The binder, a nanobody, covers a patch on the surface of an acylphosphatase from Methanococcoides, where side chains from helices meet side chains from strands, with one loop residue beside them. The patch is mixed: aromatic and aliphatic groups offer places to pack, while amides, acids and basic residues offer polar partners. Structures and outcomes alike are computed, not measured; the binding effects told here are plausible, but they remain predictions.

Target, which may be one domain of the full protein: MAGGCKRILVRGFVQGVGFRPFIYRIAKKYGLHGYVRNTGGRVEIVVEGNMSNIDRFLYDLNFKNPPRSKIDTVEVNGSINSNYRDFSILDSRSETTPDSIMI
Starting nanobody: QVQLQESGGGLVQAGGSLRLSCAASRSLSSLPMMNWYRQPPGMQRELVATIYSNGITTYADSVKGRFTISRDRARNTVYLQMNSLKPEDTGVYYCNARIYRGDGIDSDDYWGQGTQVTVSS

Residues are numbered sequentially along each chain, so nanobody numbers need not match antibody schemes. The target's helices supply Asp55, Arg56, Tyr59, Asn62 and Phe63; its strands supply Ile71, Val74, Val76, Asn77 and Gly78.

In the starting model, three binding loops and a stretch of framework share the work. From CDR1, the binder's Pro32 packs on the target's Tyr59 and Phe63. From CDR2, Tyr52 and Asn54 meet Asn62 and Phe63, Ile56 packs on Asn62, Ile71 and Val74, and Thr58 rests against Val74 and Val76. The framework residues Asp61 and Lys64 reach Asn77 and the backbone of Gly78 and Val76. From CDR3, Tyr100 packs on Arg56 and Tyr59, and the backbone of Gly104 hydrogen-bonds to Arg56. Each variant below is built on the current lead, which at first is this starting design.

Problem: Asn54 sits in CDR2. What happens when the edit N54S gives it a smaller polar side chain?

Solution: The variant ranks far worse in the prediction, and the current lead stays. Asn54 hydrogen-bonds to both the side chain and the backbone of the target's Asn62, and packs on Phe63. The model of the variant is too uncertain to show what Ser54 does. Serine is polar but shorter, so it probably cannot replace all of those contacts.

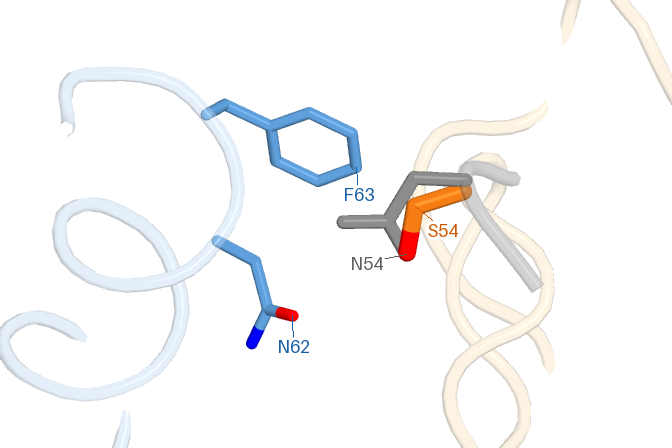
The edit N54S, with the old side chain gray, the new one orange and the target's Asn62 and Phe63 blue, laid onto the earlier design's pose. Each close-up shows one of several predicted models, with close polar atoms joined by dashes; a bond that most other predictions lack is treated as absent in the text.

Problem: Suppose the same CDR2 residue becomes greasy instead, through N54L. Does the neighboring aromatic ring make that worthwhile?

Solution: Predicted binding is greatly reduced, and the lead is unchanged. Leucine could in principle pack on the target's Phe63, but its side chain cannot hydrogen-bond to Asn62 as Asn54 does. That loss is the likely reason, though the new contacts cannot be read with confidence.

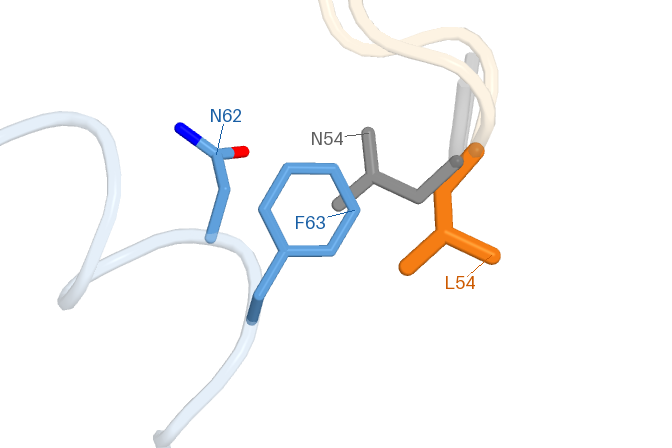
The edit N54L beside the target's Asn62 and Phe63, laid onto the earlier design's pose.

Problem: Ile56, also in CDR2, faces a largely aliphatic part of the target. How does histidine fare there, in I56H?

Solution: It comes out far behind in the prediction and is not kept. Ile56 packs on the target's Asn62, Ile71 and Val74; where His56 would settle remains unclear. Histidine is more polar than isoleucine, which probably suits the two aliphatic neighbors less well.

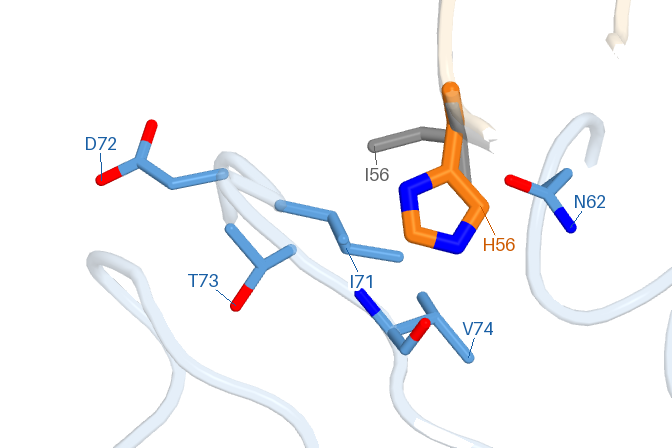
The edit I56H among the target's Asn62, Ile71, Asp72, Thr73 and Val74, laid onto the earlier design's pose.

Problem: The edit Y52F, in CDR2, keeps an aromatic ring and removes only its hydroxyl. Is the ring enough?

Solution: This variant is predicted to diminish binding by a large margin, so Tyr52 stays in the lead. Tyr52 packs on the target's Asn62 and Phe63, and phenylalanine might be expected to do the same. The loss hints that the hydroxyl matters, but the known contacts give it no partner, and the variant's own pose is not dependable. The size of the effect is left unexplained.

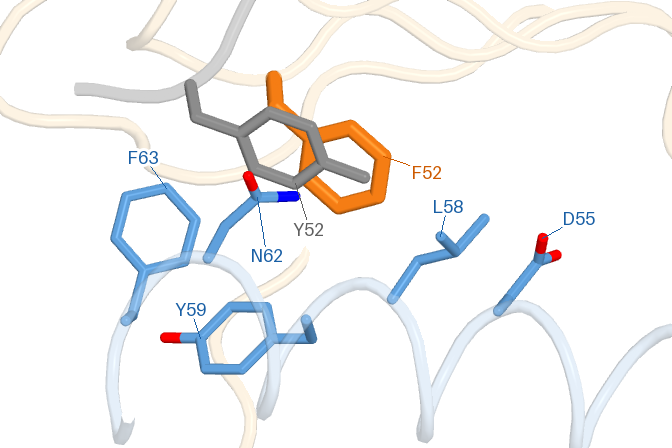
The edit Y52F near the target's Asp55, Leu58, Tyr59, Asn62 and Phe63.

Problem: Two CDR2 edits now arrive together, N54L/T58V. Can a more apolar residue 58 make leucine at 54 workable?

Solution: Predicted binding is again far lower, and neither edit is carried forward. Asn54 gives up the same hydrogen bonds to the target's Asn62 as before, and N54L has already fared badly alone. Thr58 packs on Val74 and Val76, where valine looks chemically reasonable, but the pair cannot say whether T58V helps or harms. The new contacts are uncertain at both positions.

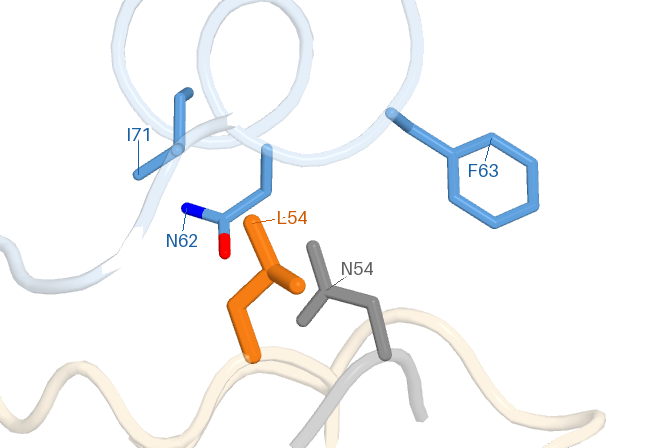
The edit N54L from the paired variant, with the target's Asn62, Phe63 and Ile71.

Problem: In CDR3, Arg98 lies close to the target's acidic Asp55. What does R98Y do by trading a positive charge for a neutral aromatic ring?

Solution: The variant ranks much worse, and arginine is retained. In the lead, Arg98 makes only slight contact with Asp55, so the contacts alone do not account for so large a drop. Losing a positive charge near an acid is a possible cause. No trustworthy contact can be assigned to Tyr98.

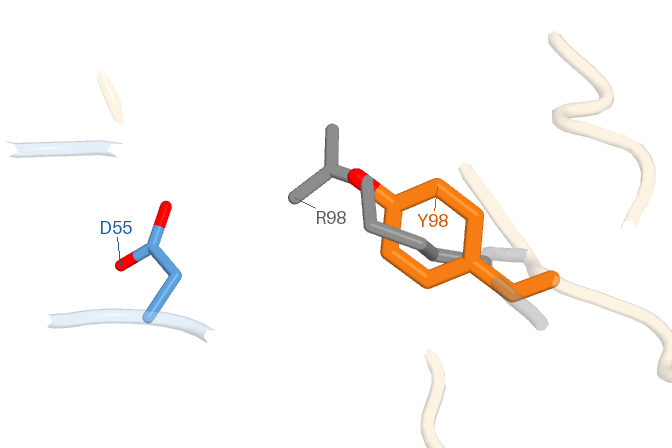
The edit R98Y near the target's Asp55, laid onto the earlier design's pose.

Problem: Ser107 is in CDR3 and has no lasting contact with the target. Does trimming it to alanine, S107A, change anything?

Solution: Predicted binding is improved, and S107A joins the current lead. Ala107 gains only a light touch on the target's Arg56, which is thin evidence for a cause. The contacts do not really explain the gain.

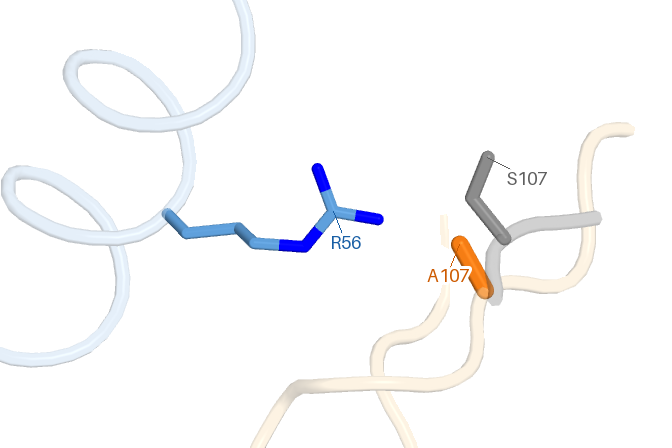
The edit S107A near the target's Arg56.

Problem: The next variant changes two loops at once, with P32Q in CDR1 and S53W in CDR2. Do a polar residue and a large aromatic one suit this surface?

Solution: Together they come out far behind in the prediction, and the lead keeps Pro32 and Ser53. Pro32 packs on the target's Tyr59 and Phe63, while Ser53 only grazes Phe63. Polar glutamine may pack less well on those rings, and tryptophan may be too bulky for its place, but the pair does not separate the two effects. Neither new side chain has a reliable position.

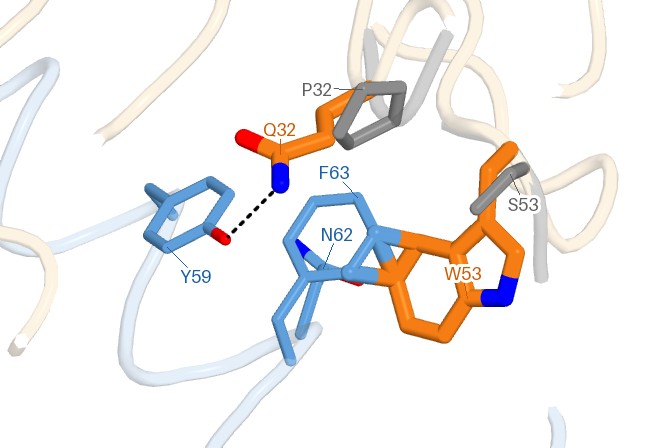
The edits P32Q and S53W around the target's Tyr59, Asn62 and Phe63.

Problem: In the current lead, CDR3's Tyr100 sits between acidic and basic target residues. Which neighbor matters more if Y100E makes it negative?

Solution: The variant is predicted to diminish binding severely and is set aside. Tyr100 hydrogen-bonds to the target's Asp55 and packs on Arg56 and Tyr59. Glutamate might have been drawn to Arg56, but its charge probably clashes with that of Asp55. This stays an inference, since the variant has no well-defined pose.

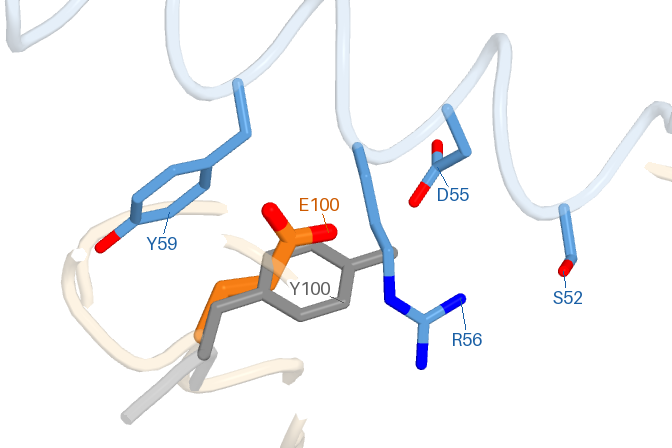
The edit Y100E by the target's Ser52, Asp55, Arg56 and Tyr59, laid onto the earlier design's pose.

Problem: Back in CDR1, what does Pro32 contribute by itself? The edit P32G takes its side chain away.

Solution: Predicted binding falls a long way, so proline remains. This edit stands alone, and so it isolates the position: Pro32 packs on the target's Tyr59 and Phe63, and glycine has no side chain with which to do so. Lost packing is the likely reason, although the variant's actual contacts are unresolved.

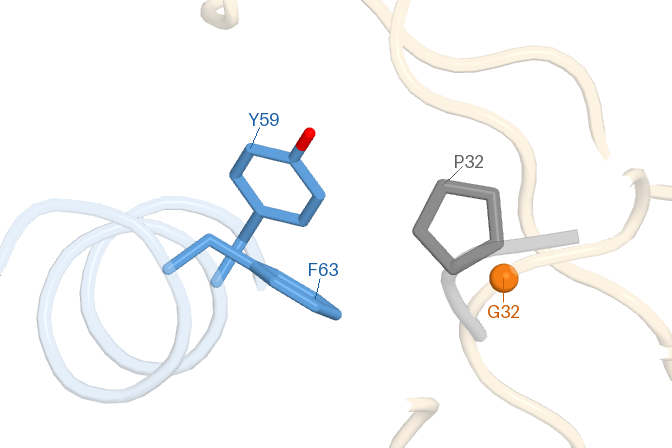
The edit P32G beside the target's Tyr59 and Phe63.

Problem: Gly102, in CDR3, has no steady contact with the target. Is it therefore free to become serine, in G102S?

Solution: It ranks far worse, and the lead keeps its glycine. Ser102 has no steady contact with the target either, so the contacts offer no explanation. A residue can evidently matter to the prediction without touching the partner.

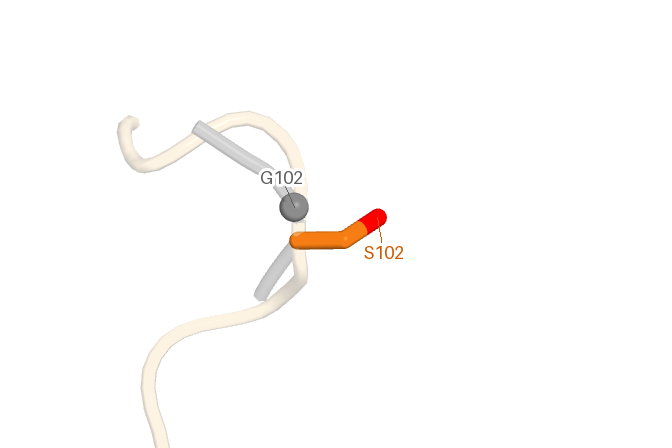
The edit G102S in CDR3, with no target residue close enough to be drawn.

Problem: Asn54 in CDR2 is tested once more, now with a long, positively charged side chain. How does N54K compare?

Solution: The variant lands far behind the lead in the prediction and goes no further. Asn54's hydrogen bonds to the target's Asn62 and its packing on Phe63 are again what is at stake. Lysine is longer and charged, so it is probably a poor substitute for the compact amide. Its new contacts cannot be trusted.

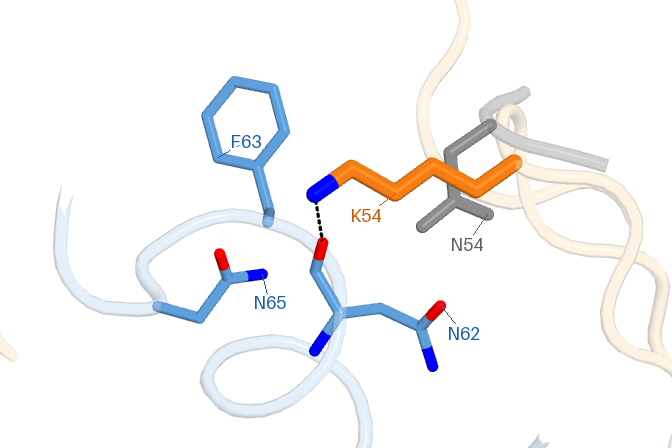
The edit N54K near the target's Asn62, Phe63 and Asn65.

Problem: Next come N54L in CDR2 and Y100F in CDR3, joined as N54L/Y100F. Does the pair hold up when residue 100 at least keeps its ring?

Solution: Predicted binding is sharply reduced, and both edits are dropped. Asn54 stands to lose its hydrogen bonds to the target's Asn62, and Tyr100 its hydrogen bond to Asp55, since phenylalanine has no hydroxyl. Leucine at 54 has already done badly without Y100F, so the share due to residue 100 stays unknown. The modelled contacts are unclear for both.

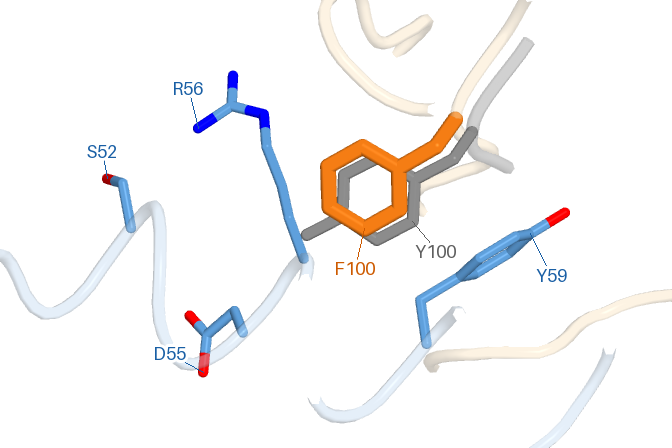
The edit Y100F from the paired variant, with the target's Ser52, Asp55, Arg56 and Tyr59.

Problem: Arg101, in CDR3, makes no steady contact with the target. What follows from R101P, which puts a rigid residue in the loop?

Solution: This variant comes out ahead in the prediction, and R101P is carried forward alongside S107A. Pro101 still has no steady contact of its own, but its neighborhood changes: the binder's Asp103 now packs on the target's Lys29, while the backbone of Gly104 loses its hydrogen bond to Arg56. The opposite charges of Asp103 and Lys29 may help outweigh that loss.

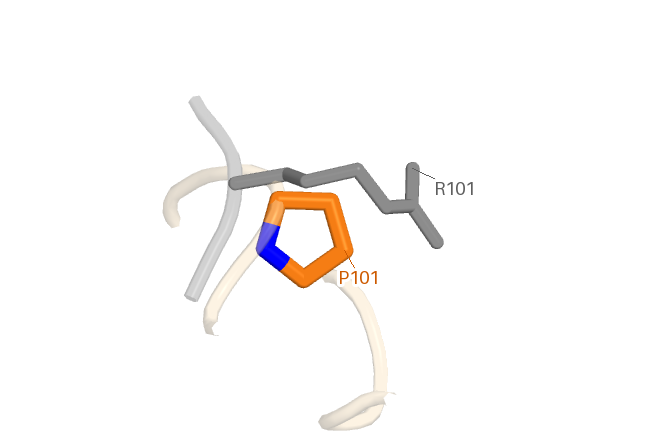
The edit R101P in CDR3, with no target residue close enough to be drawn.

Problem: Two loops change together in M33Q/T57E, the first edit in CDR1 and the second in CDR2. Do these more polar side chains find partners?

Solution: The variant ranks better, and both edits enter the current lead. Met33 only brushes the target's Tyr59, whereas Gln33 hydrogen-bonds to Asp55. Residue 57 touches Val74 lightly before and after. The new hydrogen bond makes M33Q a plausible contributor, but the edits are not separated, so the credit stays shared.

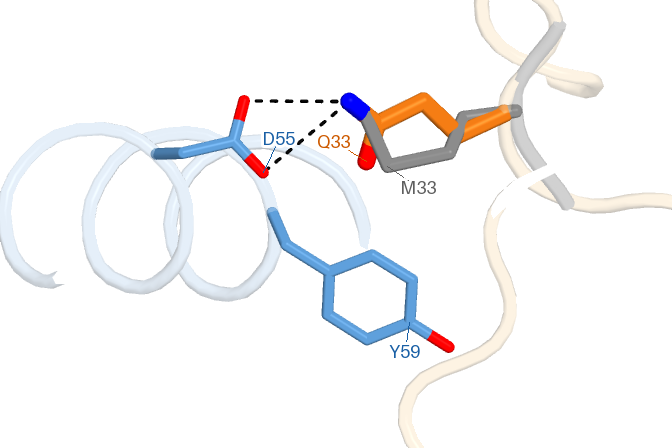
The edit M33Q from the paired variant, near the target's Asp55 and Tyr59.

Problem: What if Pro32 becomes a different apolar residue while the binder's own Tyr59 loses its hydroxyl? The variant is P32L/Y59F, spanning CDR1 and CDR2.

Solution: It is predicted to diminish binding greatly, and neither edit is kept. Pro32 packs on the target's Tyr59 and Phe63, and the binder's Tyr59 lightly touches Val76. Leucine is apolar too, so if P32L is at fault, greasiness alone is not enough at this position. The pair leaves that open, and the variant's placement is doubtful.

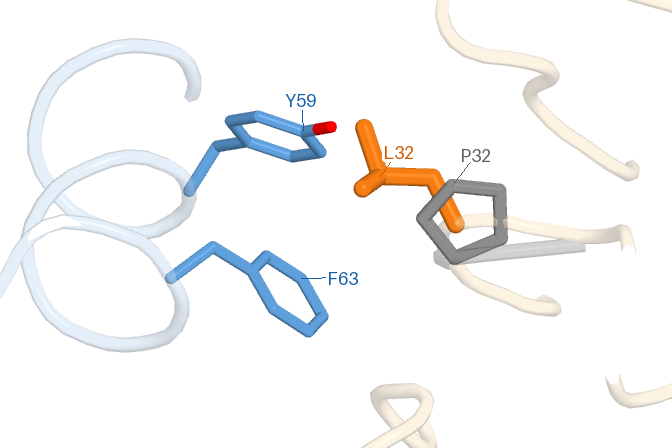
The edit P32L beside the target's Tyr59 and Phe63, laid onto the earlier design's pose.

Problem: Gln33 in CDR1 now faces the target's Asp55. What does Q33E do, with nearly the same size but a negative charge?

Solution: Predicted binding drops far below the lead, and glutamine stays. Gln33 hydrogen-bonds to Asp55, and glutamate would bring one acid up to another. Charge repulsion is the likely reason, even though the variant's contacts are not settled.

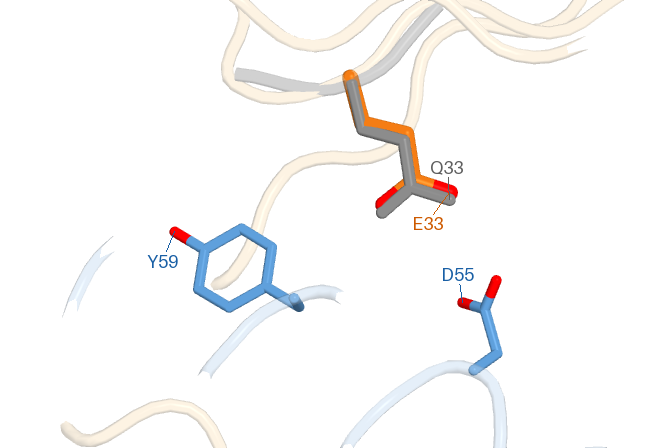
The edit Q33E near the target's Asp55 and Tyr59, laid onto the earlier design's pose.

Problem: Arg98 in CDR3 now forms a salt bridge with the target's Asp55. Can a small, neutral, polar residue stand in for it, as in R98T?

Solution: The variant ranks far worse, and Arg98 is retained. Threonine carries no charge, so it cannot form that salt bridge. This probably underlies the loss, and it agrees with the earlier result for tyrosine, also neutral. Where Thr98 itself ends up is uncertain.

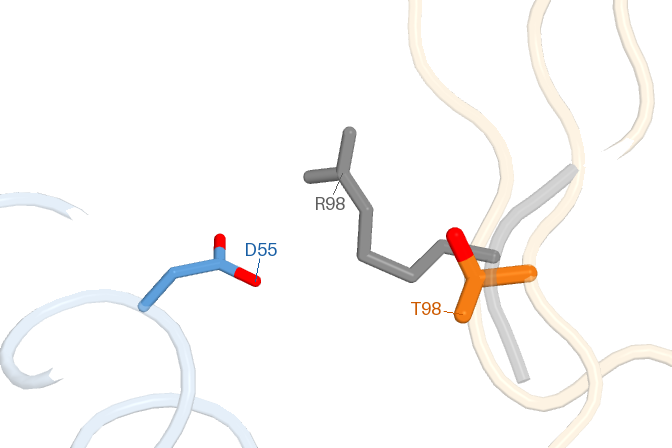
The edit R98T near the target's Asp55, laid onto the earlier design's pose.

The overall best is therefore the lead that carries S107A, R101P, M33Q and T57E, and it ranks far better than the starting design in the prediction.

Final design: QVQLQESGGGLVQAGGSLRLSCAASRSLSSLPQMNWYRQPPGMQRELVATIYSNGIETYADSVKGRFTISRDRARNTVYLQMNSLKPEDTGVYYCNARIYPGDGIDADDYWGQGTQVTVSS

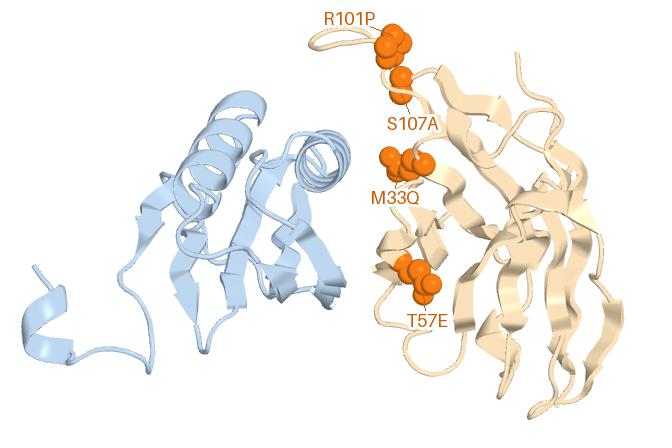
The whole final complex, with the target pale blue, the binder pale orange and the side chains that differ from the start shown as orange spheres.

What, then, does this target want from a binder? The predictions favor a compact amide at 54, where Asn54 serves the target's Asn62 and Phe63; serine, leucine and lysine all fare far worse. They favor an aliphatic side chain at 56, against Ile71, Thr73 and Val74, and tyrosine rather than phenylalanine at 52. Proline is favored at 32, against Tyr59 and Phe63: glycine fails there alone, while glutamine and leucine are tested only in company.

Around the target's Asp55, the predictions favor a positive charge at 98, a neutral hydrogen-bonding side chain at 33 and tyrosine at 100. Glutamate is best avoided at 33 and 100. Phenylalanine at 100 remains unjudged, because it comes only with a harmful partner. An acid does find a place at 103, where Asp103 forms salt bridges with the target's Lys29 and Lys64, despite the like charge of Asp60 nearby.

The framework's Asp61 and Lys64 keep their polar contacts with the target's strands and are never varied, so their worth is only inferred. Finally, positions without steady contacts still deserve care: alanine at 107 and proline at 101 are favored, yet serine at 102 is strongly disfavored, and the contacts alone would not have foretold it.